A proline, set just where a loop gives way to a helix, marked the site on this target, a transcriptional regulator from Burkholderiales (or possibly one domain of it). Around it lay small alanines, a few polar side chains and several positive charges, all facing the strands of a 91-residue minibinder. Every structure and every effect on binding described here came from computation, not experiment.

Target sequence: MSAMSNTPHPIDRAAALLGGRAAMAQRLGVTPAALGNWKVRGVPIEHCPAIERLTDRAVNRPALRPDDWQQIWPELAASQPTGAGQEVANA

Starting binder: SKILKLKVNGKTKEVDLAEEEGIIFIPELGIEAEWFYDKDKKELYMDIQPEKPDVDIKDYNVIIEVNGKTYDVDLTKLNDDKTVPVKIKNV

Computed backbone of the complex, before any changes:
Amino acid sequence: MSAMSNTPHPIDRAAALLGGRAAMAQRLGVTPAALGNWKVRGVPIEHCPAIERLTDRAVNRPALRPDDWQQIWPELAASQPTGAGQEVANA
Amino acid sequence: SKILKLKVNGKTKEVDLAEEEGIIFIPELGIEAEWFYDKDKKELYMDIQPEKPDVDIKDYNVIIEVNGKTYDVDLTKLNDDKTVPVKIKNV
Repeated sequence: MSAMSNTPHPIDRAAALLGGRAAMAQRLGVTPAALGNWKVRGVPIEHCPAIERLTDRAVNRPALRPDDWQQIWPELAASQPTGAGQEVANA
Repeated sequence: SKILKLKVNGKTKEVDLAEEEGIIFIPELGIEAEWFYDKDKKELYMDIQPEKPDVDIKDYNVIIEVNGKTYDVDLTKLNDDKTVPVKIKNV
């Protein structure tokens, strides 16, 4: 069972941590409707680091962009401290 | 129970606010509207925008109808942000 299939969307998880949809929107400088659109069309790359930072990494960039975060932030994929990261293409 | 109607240049789209969020598309007019309904605060948020940046919607006639009330939306502010944010209270 994938934890992602049984959990709320990362945007909804972040909203809960930040005091609700409107509070999250205010901190990101967007509207509450925009946050809903991101669940359908994808979370914009430029907002992912801020969401990660605001949630104290409880909702991180890989969770926000599960299909392509390695391509967007290859340095993050390369900085994994466990075996896969240190033995993969960066070594 | 609560139906949001978006009327644009004679085209009407309806959504049920029980769905809490969504995107309304009117592709023949090149316009879309993202929406979010906060049922706890009874507030409706809608972002109205062109589907593509080259579509000029400034002169579109946009009317929101909900709870038997109508709200005429002024799209002249779209030029700077690509969106027209709308907030309706007591919905």

The first design carried E34P, in the binder's fourth strand, where Glu34 had rested against the target's Asn37. With this swap in place, the binder was predicted to outbind the starting sequence by a wide margin, and it became the working design. Pro34 kept that contact and also met the target's Ala33, which the binder's Phe36 no longer touched. A compact, nonpolar ring probably suited this shallow surface better than a flexible acid with no salt bridge.

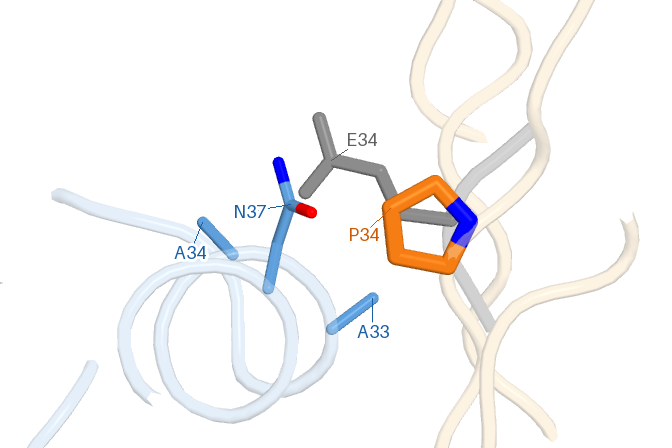
E34P beside the target's Ala33, Ala34 and Asn37, with the old side chain gray, the new one orange and target residues blue. Throughout, dashed lines are the polar contacts of just the one model drawn; the discussion ignores those that don't recur across predictions.

Next came D38T and Y45Q. The binder's Asp38, in strand four, had no steady contact, while its Tyr45, in strand five, lay against the target's Pro32. The working design was expected to remain the better binder. Gln45 still met Pro32, Thr38 made no lasting contact, and the binder's Glu32 gained a hydrogen bond to the target's Asn37. Aromatic rings stack well on proline, so losing one may have hurt, though either swap could be responsible.

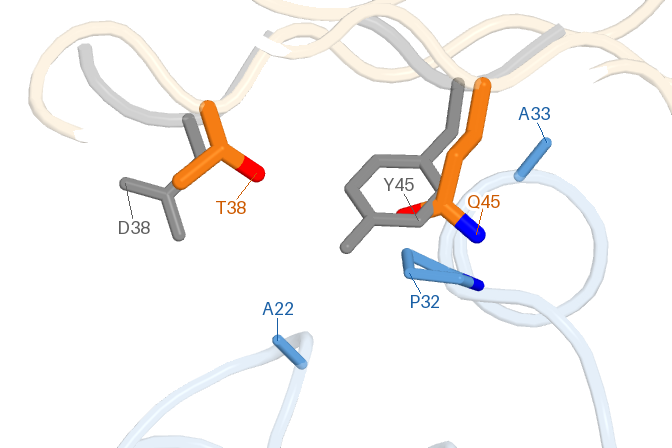
Y45Q and D38T, with the target's Ala22, Pro32 and Ala33.

D47E was paired with E51D. The binder's Asp47, in strand five, had packed against and hydrogen-bonded to the target's Thr31, and its loop residue Glu51 had grazed the target's Arg41. The pair was predicted to reduce affinity sharply. Glu47 kept the Thr31 contacts and reached the target's Ala34, Asp51 lost touch with Arg41, and the binder shifted position. Perhaps the longer acid could keep its bond only by displacing the binder.

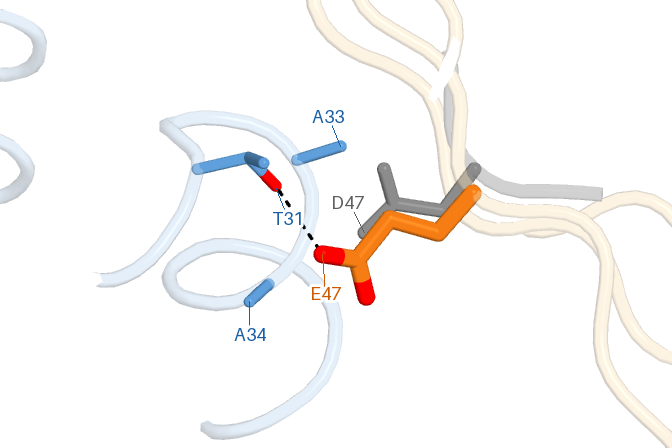
D47E, with the target's Thr31, Ala33 and Ala34.

Y45M and Q49I both altered the binder's fifth strand, replacing the ring against the target's Pro32 and a glutamine that brushed its Asn37. The modelled interface was much less stable, and the binder could not be placed reliably. Both swaps removed polar groups, but without a dependable structure neither could be singled out.

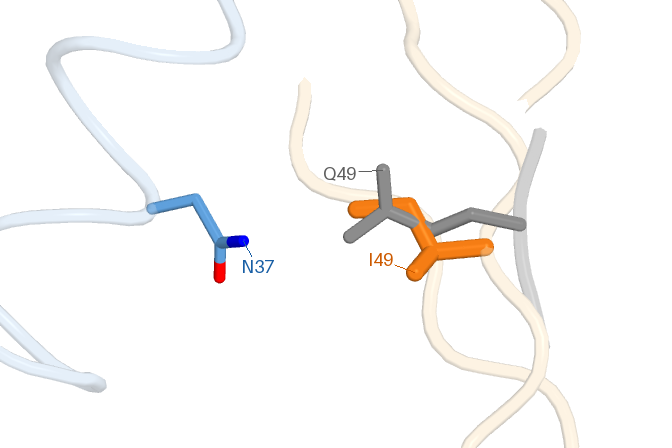
Q49I overlaid on the earlier pose, near the target's Asn37.

F36Q changed the binder's Phe36, which had leaned on the target's Arg21 and Pro32. The predicted result was a large setback, with no trustworthy binding arrangement. Since this swap stood alone, it pointed to the phenylalanine itself, whose flat face probably covered the proline and the arginine side chain as a polar amide could not.

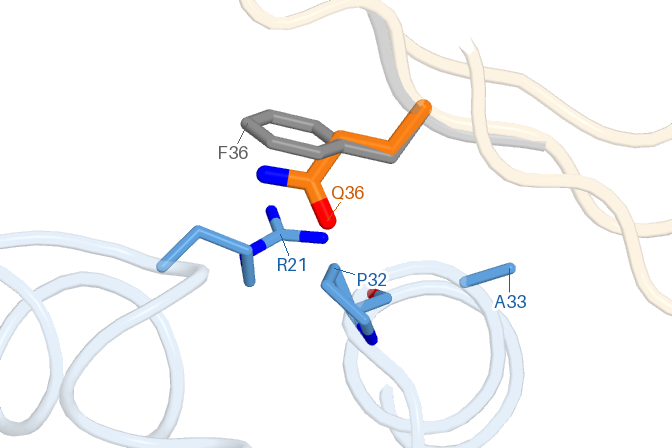
F36Q overlaid on the earlier pose, with the target's Arg21, Pro32 and Ala33.

E21D shortened an acid in the binder's third strand. Glu21 had formed salt bridges with the target's Arg21 and Lys39, close to the like charge of its Asp12. With the swap in place, the binder appeared in the model to underperform the working design. Asp21 retained those charge interactions and packed against the target's Gly36 and Lys39, so the contacts did not explain the loss. Its shorter reach may have made for poorer geometry.

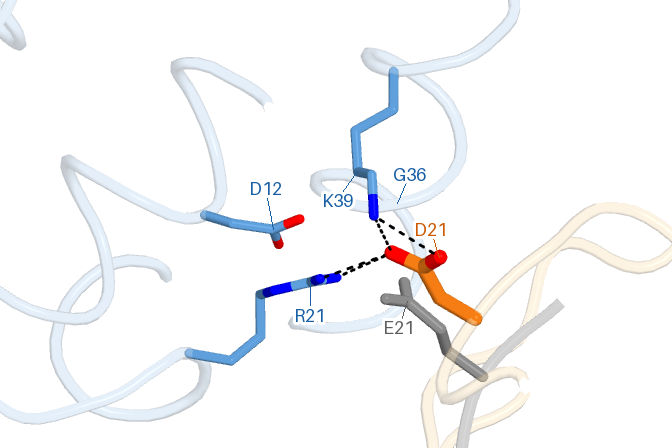
E21D among the target's Asp12, Arg21, Gly36 and Lys39.

D47Y and Q49Y put tyrosines where the binder had bonded to the target's Thr31 and skimmed its Asn37. The working design was expected to bind far better than this variant, for which no convincing placement emerged. Two large rings may have crowded a surface that the binder had approached closely.

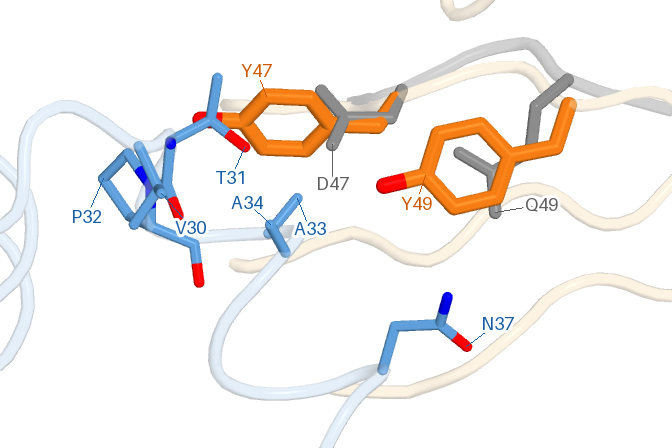
D47Y and Q49Y overlaid on the earlier pose, with the target's Thr31, Pro32, Ala33, Ala34 and Asn37.

P85H lay in the binder's eighth strand, where Pro85 had only just reached the target's Thr31. It was predicted to preserve affinity, and the working design stayed as it was. His85 settled more fully against Thr31, but extra contact at what seemed to be the rim of the interface brought no evident gain.

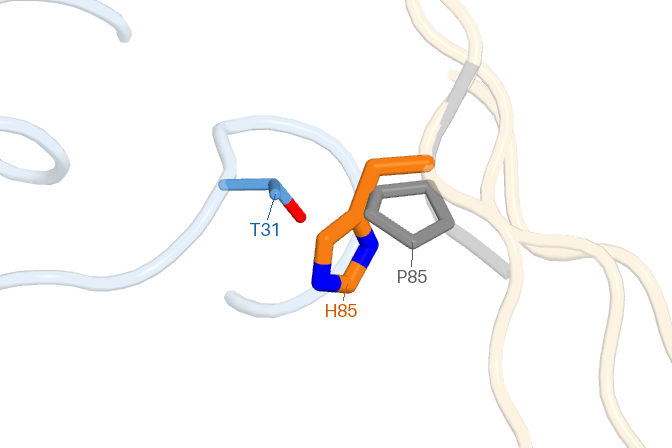
P85H beside the target's Thr31.

E21R reversed the charge of the binder residue that bridged the target's Arg21 and Lys39. The computed interface was far less stable, and no reliable complex was found. Arginine might have paired with the target's Asp12, but repulsion from the two basic neighbors probably outweighed that.

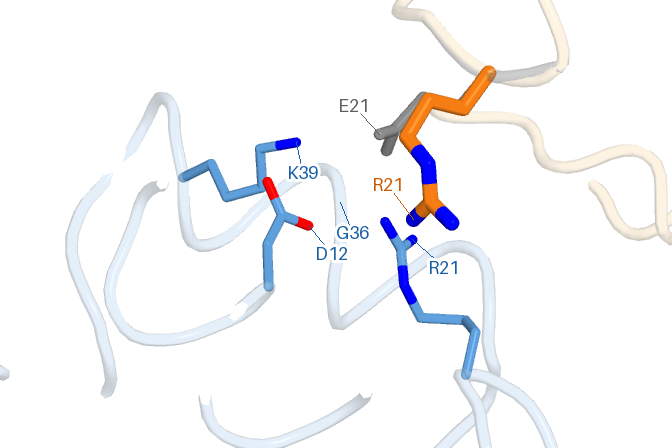
E21R overlaid on the earlier pose, with the target's Asp12, Arg21, Gly36 and Lys39.

D47K and E51Q removed two binder acids, one bonded to the target's Thr31 and one in faint contact with its Arg41. The prediction amounted to a major setback, leaving the binder's position uncertain. Lysine cannot accept a hydrogen bond as aspartate does, and both swaps made the binder more positive against an already basic site. Either effect could have contributed.

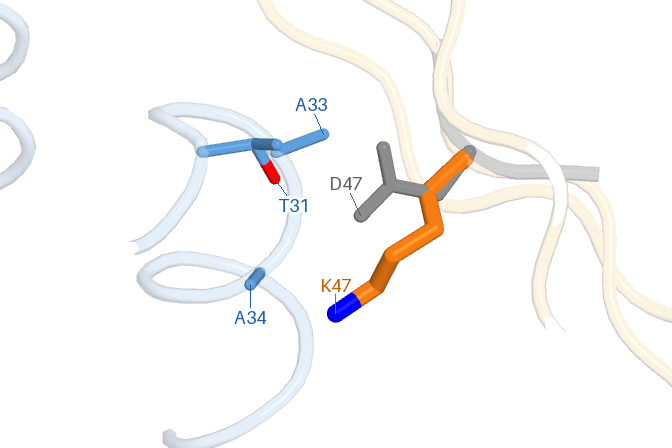
D47K overlaid on the earlier pose, with the target's Thr31, Ala33 and Ala34.

D38A trimmed the binder's Asp38, which had no lasting contact with the target. With alanine there, the binder was predicted to fall far short of the working design, and it found no dependable placement. Direct contacts could not account for this. The aspartate may have supported the turn after its strand or supplied attraction at a distance. The result also suggested that the earlier loss with D38T and Y45Q need not have come from the tyrosine.

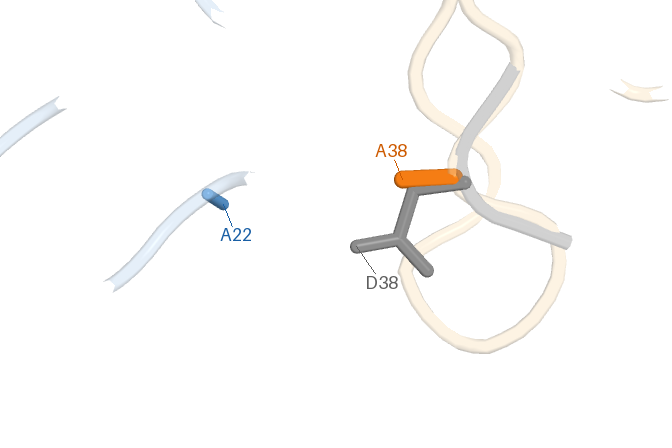
D38A overlaid on the earlier pose, near the target's Ala22.

E21W and D38W replaced the binder's salt-bridge partner for the target's Arg21 and Lys39, along with that same noncontacting aspartate. The working design was expected to be much the stronger binder, and the variant gave no credible complex. Each position had already fared poorly when changed alone, and tryptophan presumably offered no substitute for either acid.

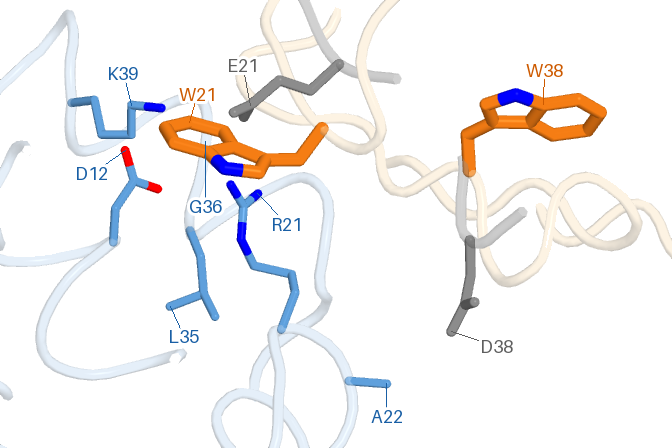
E21W and D38W overlaid on the earlier pose, with the target's Asp12, Arg21, Ala22 and Lys39.

I23Y enlarged the binder's Ile23, in strand three, which had nestled against the target's Asn37 and Val40. The swap was predicted to reduce affinity. Tyr23 formed a hydrogen bond to the target's Arg41 but gave up the isoleucine's packing. An exposed hydrogen bond competes with water, and this one probably did not repay the lost nonpolar fit.

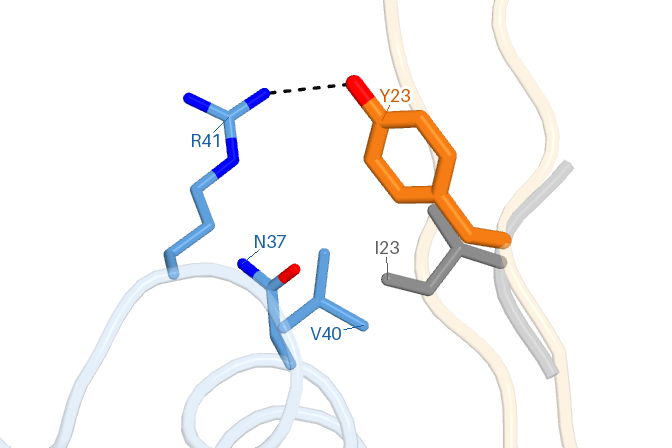
I23Y, with the target's Asn37, Val40 and Arg41.

Q49T shortened the binder's Gln49, which had lightly touched the target's Asn37. The interface afterward was less stable by computation. Thr49 made no steady contact, suggesting that a long, slender polar side chain was useful here, as the earlier paired swaps to isoleucine and tyrosine also allowed.

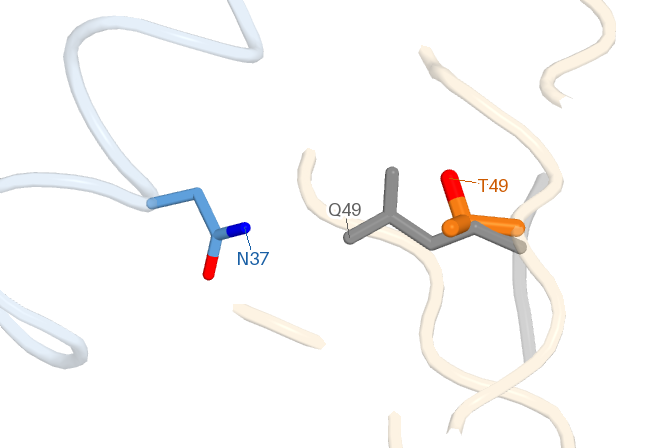
Q49T near the target's Asn37.

E21N came with M46L. The binder's Glu21 had held its salt bridges to the target's Arg21 and Lys39, while its Met46, in strand five, had skimmed the target's Ala33. Together they were a large predicted setback. Asn21 merely brushed the target's Arg21, Gly36 and Lys39, and Leu46 touched Ala33 as faintly as before. The lost salt bridges were the likelier cause, although the leucine was never tested alone.

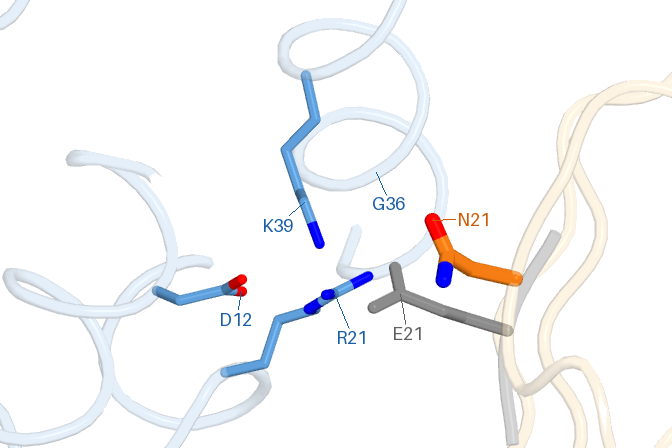
E21N among the target's Asp12, Arg21, Gly36 and Lys39.

F25P was combined with D80S. The binder's Phe25, in strand three, had packed against the target's Arg41 at the start but by now only grazed it, and its loop residue Asp80 had no steady contact. With both swaps in place, the binder was predicted to outbind the working design, and both were carried forward. Neither Pro25 nor Ser80 made lasting contact with the target. The gain may have come from the binder's own shape, and could not be assigned to either swap.

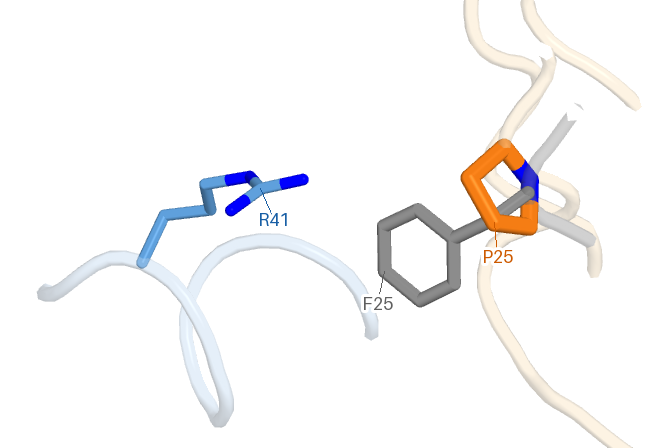
F25P near the target's Arg41.

W35M, made on this updated design, replaced the binder's Trp35, a strand-four residue in slight contact with the target's Ala33. The working design was expected to keep the advantage. Met35 touched Ala33 just as lightly, so the interface offered no explanation. The large ring may have helped brace the binder's sheet.

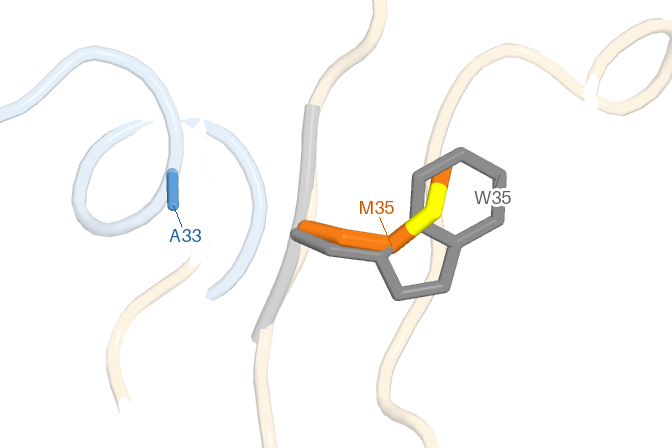
W35M near the target's Ala33.

The best design overall therefore carried E34P, F25P and D80S. It was predicted to bind far better than the starting sequence, with a confidently modelled interface.

Final binder: SKILKLKVNGKTKEVDLAEEEGIIPIPELGIEAPWFYDKDKKELYMDIQPEKPDVDIKDYNVIIEVNGKTYDVDLTKLNSDKTVPVKIKNV

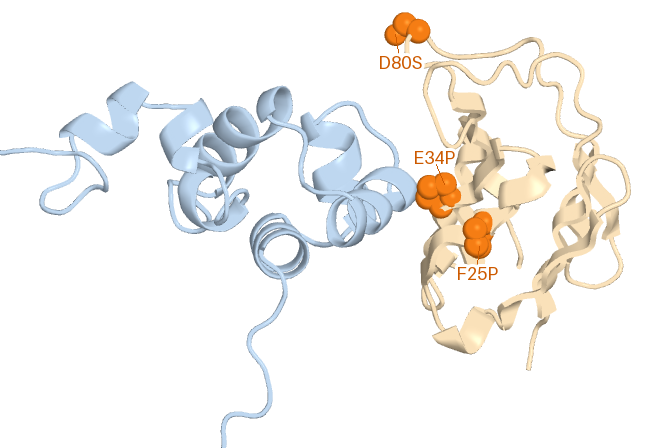
The final complex, with the target pale blue, the binder pale orange and the side chains changed from the start as orange spheres.

The predictions favored a binder that covered the target's Pro32 with aromatic rings, clearly so for Phe36 and more tentatively for Tyr45. They favored compact nonpolar side chains along the target's helix, with the binder's Pro34 against Ala33 and Asn37, and its Ile23 against Asn37 and Val40. The target's Arg21 and Lys39 were best met by a full-length glutamate at binder position 21. The binder's Glu32 paired with the target's Arg41, though it was never varied. Its short Asp47 bonded to the target's Thr31, and every replacement fared poorly, always alongside a second swap.

The predictions argued against shortening, neutralizing or reversing the binder's Glu21, adding bulk at its positions 23, 47 and 49, or trading snug packing for an exposed hydrogen bond. They also favored keeping the binder's Trp35, Asp38 and Gln49, which appeared to matter despite touching the target little or not at all.